Scientist: The target is a DNA-binding NtrC family response regulator from Hyphomicrobiales: MAPFRVLILEDDAILALDLATIVCCWTDADVTSCRSVAQARRALSGGFDFALLDVDVQDGKSYEFARSLKDRSLPFAFVSGSDADDAPDELRDAAFISKPYDQRAIERLVAANAGARRHP

The starting binder is a nanobody, numbered sequentially along its chain: QVQLVESGGGLVQAGGSLRLSCAASGRTFSIKIMGWFRQAPGKEREFVAAIRISSGSTYYADSVKGRFTISRDNAKNTVYLQMNSLKPEDTAVYYCAAITSRLSDDDVTIFRNYWGQGTQVTVSS

This is the structural model for those sequences.
């Protein structure tokens, strides 16, 4: 049975670990955590079911990367301290969780996208 | 890569105490977080407590704060959950969990979780 595979784009190692903990424990998922858009683009070939994206990371904003996920019909959400209203028009309907986030908000979002989660 | 074995569950009267243990083996140096979750019949699995290995920082669900304490024995790769002032609603199968991390070839971080088989805790009124 294939695990639920999640990409996290977050350059703060403490926050990346916190997000991965929530995802791994509540959805029984495999998590790949990238610190830059460039890393995320290269990692994308490995295949993912869902993504959590900070807007501002070390090599710029993630909006163009998010657009590419939308083009692939890969579900994602932003988790960021940036203003949600700053997003380009075509990304306005994407889920957005403001930092500092509530753990339960992340749980609900990931659970909703995990859908038909399989037993080990 | 990592195996977890829980022990210490059992039957106890309300108001009583139990101490759960979880021993980790295998590639234990990759473990970043260890913790406890529980699942009562017909309910979703819920977070109980966790400890970050590097800092010793601890985290608790609101329902157990002040009653449960998570701790770690560094020498034995073991975490404990001391459960005091137990209530019937604490009845559940308690699962130990560990989150590991590693760097990939492209220097991204891969997180995996591992679960124990669970230990039953039953609190009678």
């Amino acid at each position: 049975m294939a695990p639920f595979r999640v990409l996290i784009l977050e350059d703060d190692a403490i926050l990346a670990l916190d997000l991965a903990t929530i995802v791994c424990c509540w959805t029984d998922a495999d998590v790949t955590s990238c610190r830059s858009v460039a890393q995320a683009r290269r990692a994308l070939s490995g295949g993912f079911d869902f993504a959590l994206l900070d807007v501002d990371v070390q090599d710029g904003k993630s909006y163009e990367f998010a657009r590419s996920l939308k083009d692939r019909s890969l579900p994602f959400a932003f988790v960021s301290g940036s203003d949600a209203d700053d997003a380009p028009d075509e990304l306005r309907d994407a889920a957005f969780i403001s930092k500092p986030y509530d753990q339960r908000a992340i749980e609900r979002l990931v659970a909703a996208n995990a859908g038909a989660r399989r037993h080990p | 890569q990592v195996q977890l074995v829980e022990s210490g569950g059992g039957l106890v009267q309300a108001g009583g105490s139990l101490r759960l243990s979880c021993a980790a083996s295998g590639r234990t140096f990759s473990i970043k977080i260890m913790g406890w979750f529980r699942q009562a019949p017909g309910k979703e699995r819920e977070f109980v407590a966790a400890i970050r290995i590097s800092s010793g920082s601890t985290y608790y669900a609101d329902s157990v704060k002040g009653r449960f304490t998570i701790s770690r024995d560094n020498a034995k790769n073991t975490v404990y959950l001391q459960m005091n002032s137990l209530k019937p609603e604490d009845t559940a199968v308690y699962y130990c969990a560990a989150i590991t991390s590693r760097l990939s070839d492209d220097d991204v971080t891969i997180f995996r979780n591992y679960w124990g088989q669970g230990t039953q805790v039953t609190v009678s009124s």

All structures and outcomes here are model predictions, untested by experiment.

In the binder's CDR3, Asn113 rests against target Cys24 and hydrogen-bonds to its backbone. Is Asn113His good or bad for binding?

Colleague: Very good, by prediction, and it becomes the running best. Histidine keeps those contacts, adds a hydrogen bond to the backbone of target Ala29 and packs against target Asp28. Its larger, polar ring probably bridges the helix end and the following loop better than asparagine.

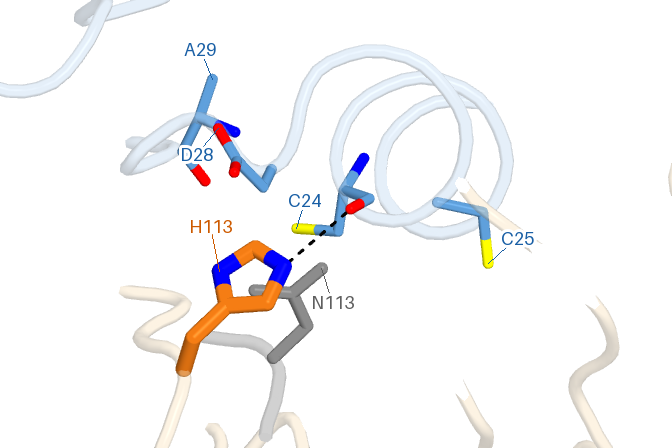
Asn113His beside target Cys24, Cys25, Asp28 and Ala29, with the old side chain gray, the new orange and the target blue. These views use one predicted model apiece and draw its polar contacts as dashes; only those that persist from model to model count as bonds in the text.

Scientist: In CDR3, Ser101 and Asp105 have no steady contact, Asp107's backbone hydrogen-bonds to target Arg35, and Val108 meets target Thr32, Cys34 and Gln39. Where does Ser101Met/Asp105Pro/Asp107Gly/Val108Ser land relative to the running best?

Colleague: Above it in the predictions, so all four mutations carry forward. Met101 and Pro105 stay clear of the target, Gly107 only grazes it, and Ser108 retains just target Cys34. These thinner contacts don't explain the gain; loop shape or reduced negative charge might.

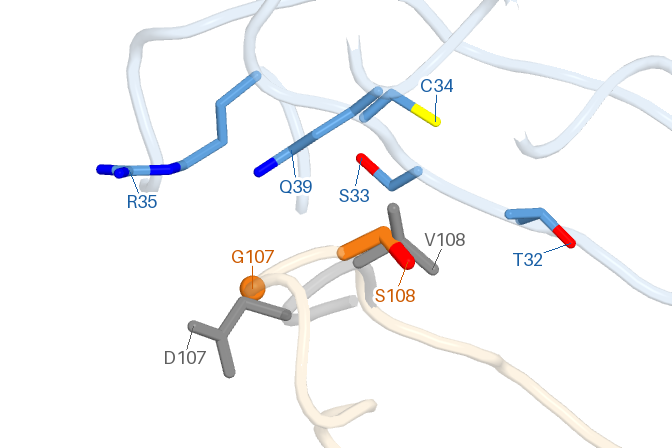
Val108Ser and Asp107Gly near target Thr32, Ser33, Cys34, Arg35 and Gln39.

Scientist: Binder Asp106 and Thr109 make backbone hydrogen bonds to target Gln39 and Ser33, respectively, while binder Gly107 and Arg112 make only glancing contact. Is Asp106Ser/Gly107Ile/Thr109Asp/Arg112Thr likely to harm binding?

Colleague: Yes, it is predicted to be harmful. Asp109 keeps the backbone bond and gains a salt bridge to target Arg35, but Ser106 loses the bond to target Gln39. That loss or reduced loop flexibility may outweigh the new charge pair.

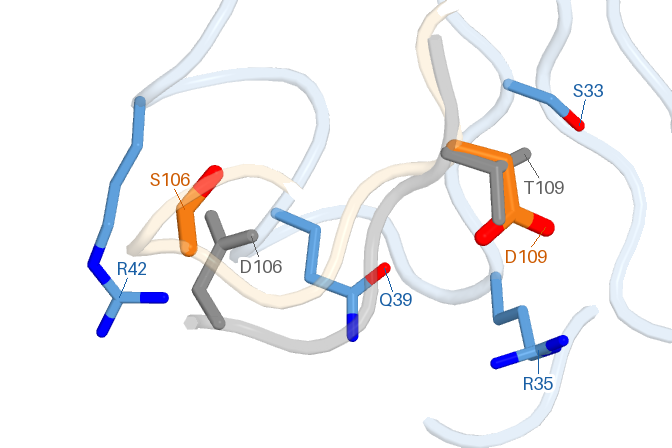
Thr109Asp and Asp106Ser near target Ser33, Arg35, Gln39 and Arg42.

Scientist: Binder Ile99 lies against target Cys24, and binder Ser108 against target Cys34. With Asp106 and Gly107 as before, does Ile99Leu/Asp106Tyr/Gly107Phe/Ser108Lys disrupt association?

Colleague: Yes, severely, according to the prediction. No reliable bound arrangement emerges, so there are no contacts to interpret. Three bulky neighbours may crowd CDR3, but no single mutation can be blamed.

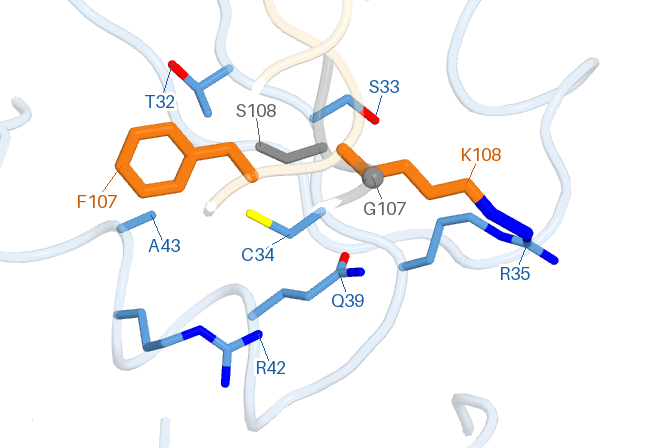
Ser108Lys and Gly107Phe near target Thr32 through Arg35, Gln39, Arg42 and Ala43.

Scientist: In CDR2, Arg52 packs against target Leu17 and Thr21 and forms a salt bridge with target Asp18. Is Arg52Asn an upgrade or a downgrade?

Colleague: A predicted downgrade. Asparagine only brushes target Leu17, and the salt bridge disappears. Binder Tyr59 gains a hydrogen bond to target Asp18, apparently too little to replace arginine's reach and charge in this design.

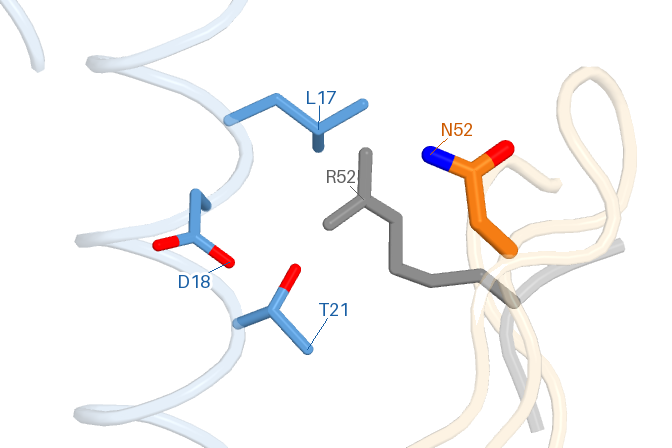
Arg52Asn beside target Leu17, Asp18 and Thr21.

Scientist: From that same arginine, how would you characterise Arg52Phe?

Colleague: Unfavourable: predicted binding suffers. The ring packs against target Thr21 but cannot pair with target Asp18. Both replacements lose that charge pair and the packing on target Leu17, suggesting bulk alone is not enough.

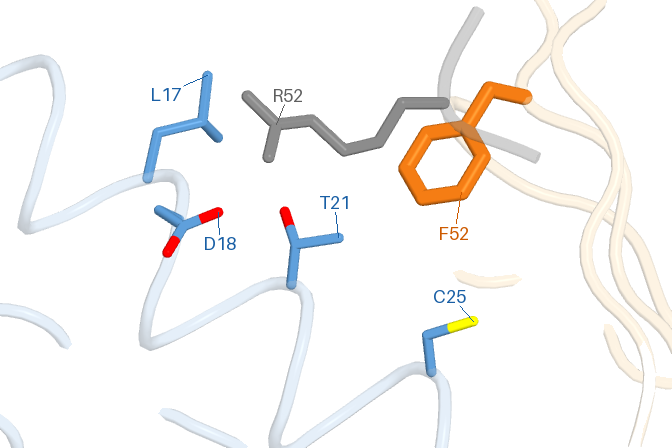
Arg52Phe beside target Leu17, Asp18, Thr21 and Cys25.

Scientist: Ala50 in CDR2 skims target Cys25. Binder Asp106, Ser108 and Arg112 still meet target Gln39, Cys34 and, faintly, Asp30, respectively. Is Ala50Pro/Asp106Glu/Ser108His/Arg112Ser good or bad?

Colleague: Very bad, by prediction, with no dependable placement on the target. Proline could distort the binder strand it sits in, though the other mutations may contribute.

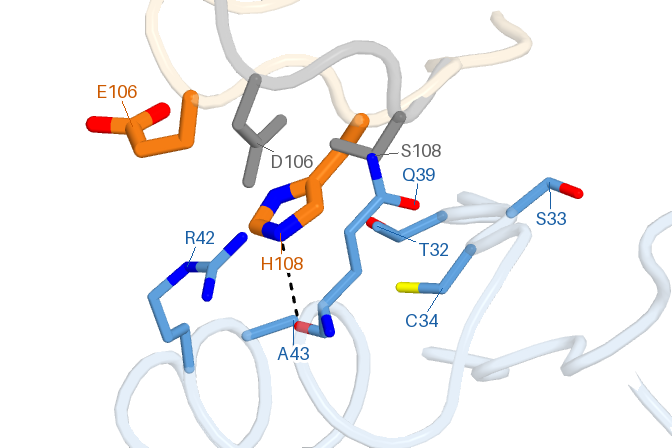
Ser108His and Asp106Glu near target Thr32, Ser33, Cys34, Gln39, Arg42 and Ala43.

Scientist: Binder Ser108 touches target Cys34, Thr109 pairs with target Ser33, and Ile110 grazes target Val31 and Thr32. Where does Ser108Glu/Thr109Leu/Ile110Arg land?

Colleague: On par in the predictions, so the running best stays. Glu108 shifts to target Thr32 and Gln39, Leu109 keeps the backbone bond, and Arg110 makes little contact. This stretch probably tolerates varied side chains because it holds on through its backbone.

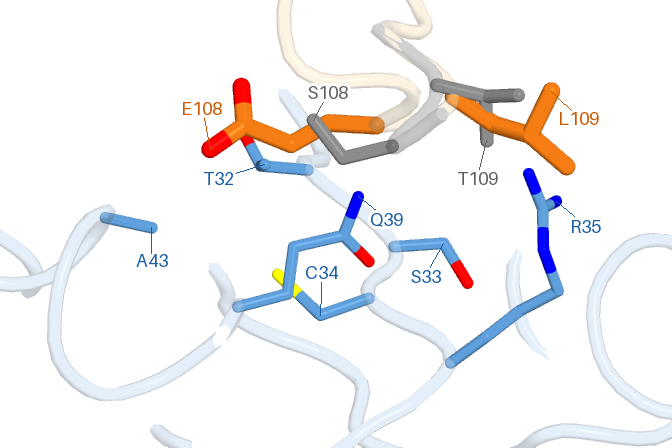
Ser108Glu and Thr109Leu near target Thr32 through Arg35, Gln39 and Ala43.

Scientist: Arg102 in CDR3 has no lasting target contact. Is Arg102Thr likely to be harmful?

Colleague: No, it is predicted to be neutral, and it isn't kept. Threonine also stays clear of the target, which probably explains the indifference.

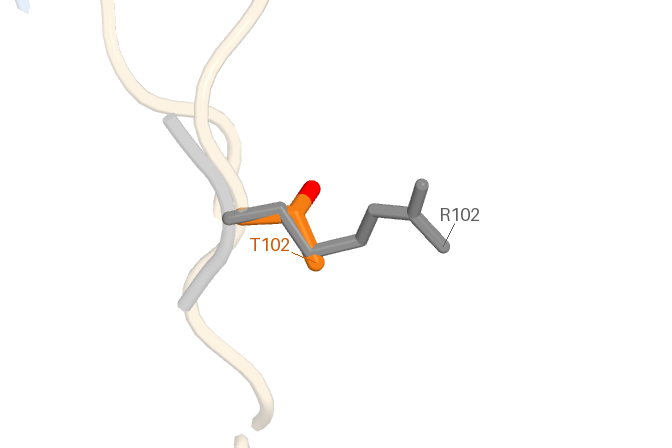
Arg102Thr, with no target residue close enough to draw.

Scientist: Ile33 in CDR1 rests on target Thr21. Binder Gly107 and Arg112 still touch lightly, and Thr109 pairs with target Ser33. Does Ile33Thr/Gly107His/Thr109Trp/Arg112Tyr disrupt association?

Colleague: Yes, predicted association falls sharply. Trp109 preserves the pairing and His107 adds a backbone bond to target Arg35, but Thr33 scarcely reaches the target helix and Tyr112 contributes little contact. Lost hydrophobic packing or extra CDR3 bulk could be responsible.

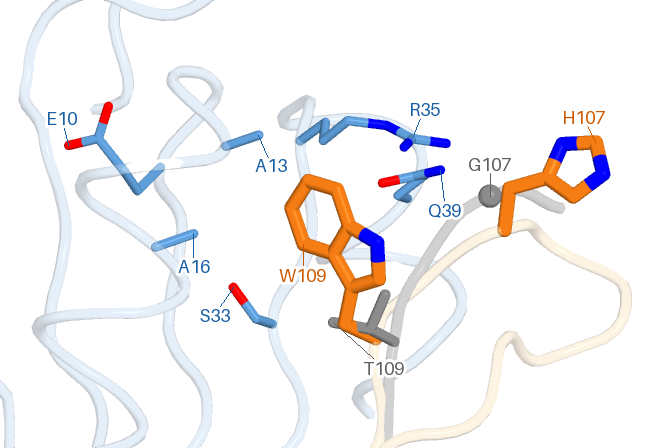
Thr109Trp and Gly107His near target Glu10, Ala13, Ala16, Ser33, Arg35 and Gln39.

Scientist: Lys32 in CDR1, Ser57 in CDR2 and Ser104 in CDR3 all lack steady target contacts. Is Lys32Tyr/Ser57Thr/Ser104Gly an upgrade or a downgrade?

Colleague: A predicted upgrade, and the new running best. Tyr32 packs against target Leu17 and hydrogen-bonds to target Thr21, while Thr57 and Gly104 remain out of contact. Tyrosine is the likeliest contributor, though it isn't isolated. Meanwhile, binder Arg52 loses its salt bridge and its contact with target Leu17.

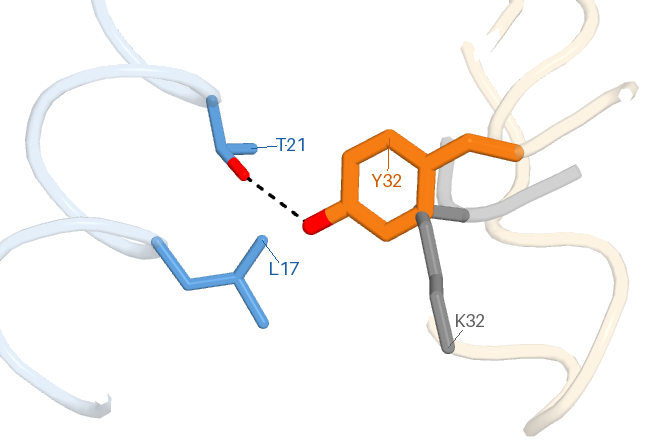
Lys32Tyr beside target Leu17 and Thr21.

Scientist: Alongside those Tyr32 contacts, binder Ile99 meets target Cys24, and Ser108 now meets target Gln39. How would you characterise Tyr32Asn/Ile99Leu/Ser108Ala?

Colleague: Strongly unfavourable for predicted binding. Leu99 and Ala108 keep their contacts, but Asn32 no longer holds the helix. Losing the ring is the likeliest cause, although Ile99Leu has now appeared in two large drops.

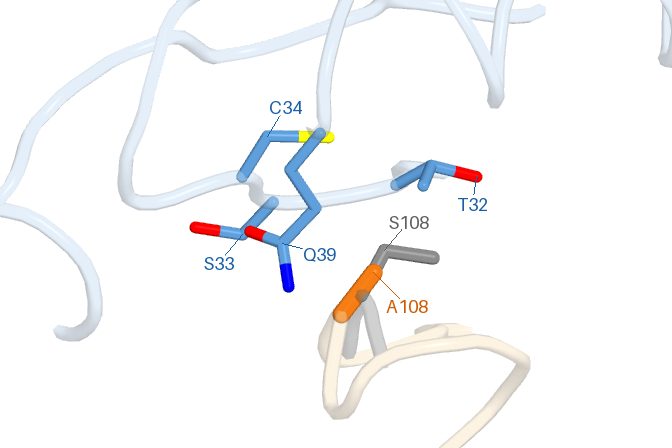
Ser108Ala near target Thr32, Ser33, Cys34 and Gln39.

Scientist: Binder Arg52 now only brushes target Thr21, Asp106 skims target Gln39, Arg42 and Ala43, and Ile110 grazes target Val31 and Thr32. Is Arg52Ser/Asp106Arg/Ile110Leu good or bad?

Colleague: Neither, by prediction, so it isn't kept. Ser52 makes no steady contact, and Leu110 packs against target Thr32. Arg106 bonds through its backbone to target Gln39 but brings positive charge beside target Arg42. These effects may cancel, and Arg52 perhaps matters less with Tyr32 covering the helix.

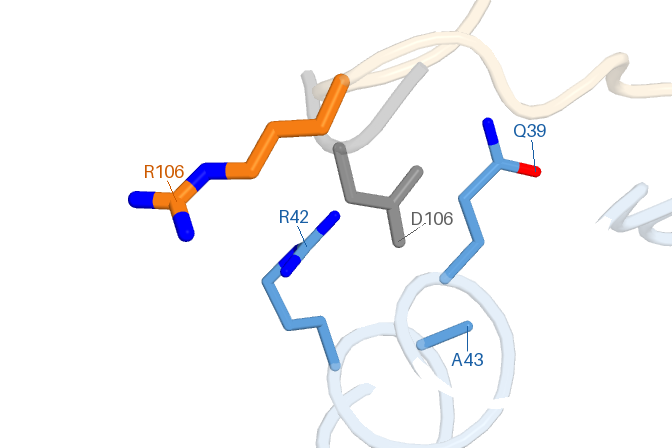
Asp106Arg near target Gln39, Arg42 and Ala43.

Scientist: Starting from that same lightly engaged Ile110, where does Ile110Asn land?

Colleague: Level with the running best in the predictions, and it isn't adopted. Asparagine hydrogen-bonds to target Thr32, but such a bond may merely replace one to water.

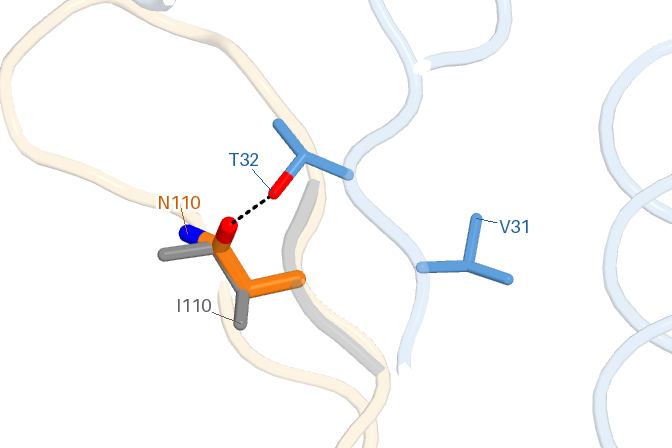
Ile110Asn beside target Val31 and Thr32.

Scientist: Binder Tyr32 engages target Leu17 and Thr21, Ile99 touches target Cys24, and Gly104 has no steady contact. Is Tyr32Phe/Ile99Val/Gly104Ala likely to be harmful?

Colleague: No, it is predicted to be neutral. Phe32 keeps target Leu17, Val99 keeps target Cys24, and Ala104 stays clear. The hydroxyl's hydrogen bond goes, suggesting the ring matters more, though binder Arg52 may compensate by bonding to target Asp18 and Thr21.

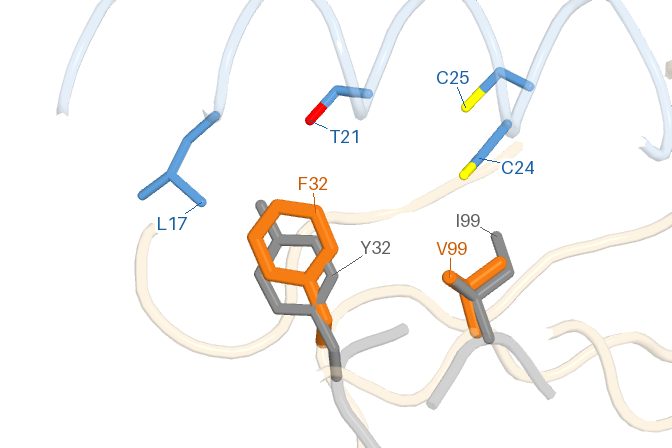
Tyr32Phe and Ile99Val near target Leu17, Thr21, Cys24 and Cys25.

Scientist: Which design is best overall?

Colleague: The one carrying Lys32Tyr/Ser57Thr/Ser101Met/Ser104Gly/Asp105Pro/Asp107Gly/Val108Ser/Asn113His, predicted to bind far better than the start: QVQLVESGGGLVQAGGSLRLSCAASGRTFSIYIMGWFRQAPGKEREFVAAIRISSGTTYYADSVKGRFTISRDNAKNTVYLQMNSLKPEDTAVYYCAAITMRLGPDGSTIFRHYWGQGTQVTVSS

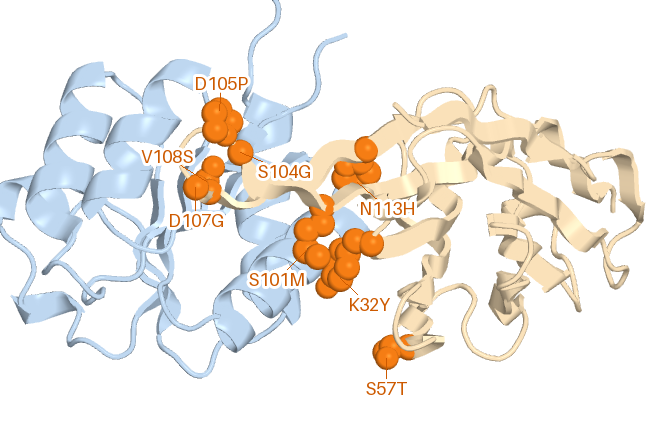
The final complex, target pale blue and binder pale orange, with side chains that differ from the start as orange spheres.

Scientist: What does this target want from a binder?

Colleague: The predictions favor hydrophobic cover along the target helix from Leu17 to Trp26: an aromatic ring at binder position 32, isoleucine at 33, isoleucine or valine at 99, and the never-varied Phe47 and Phe111. They also favor histidine at binder position 113, bonding around target Cys24 and Asp30, the clearest single gain.

Binder positions 109 and 111 pair backbone to backbone with target Ser33 and Val31, while the side chains at 108 to 110 have some freedom. Framework Arg45 and Asp62 add salt bridges to target Asp28 and Arg104.

The predictions favor keeping Arg52 where it pairs with target Asp18. On evidence from combined mutations, they argue against small polar residues at binder positions 32 and 33, proline at 50, leucine at 99 and bulk at 107.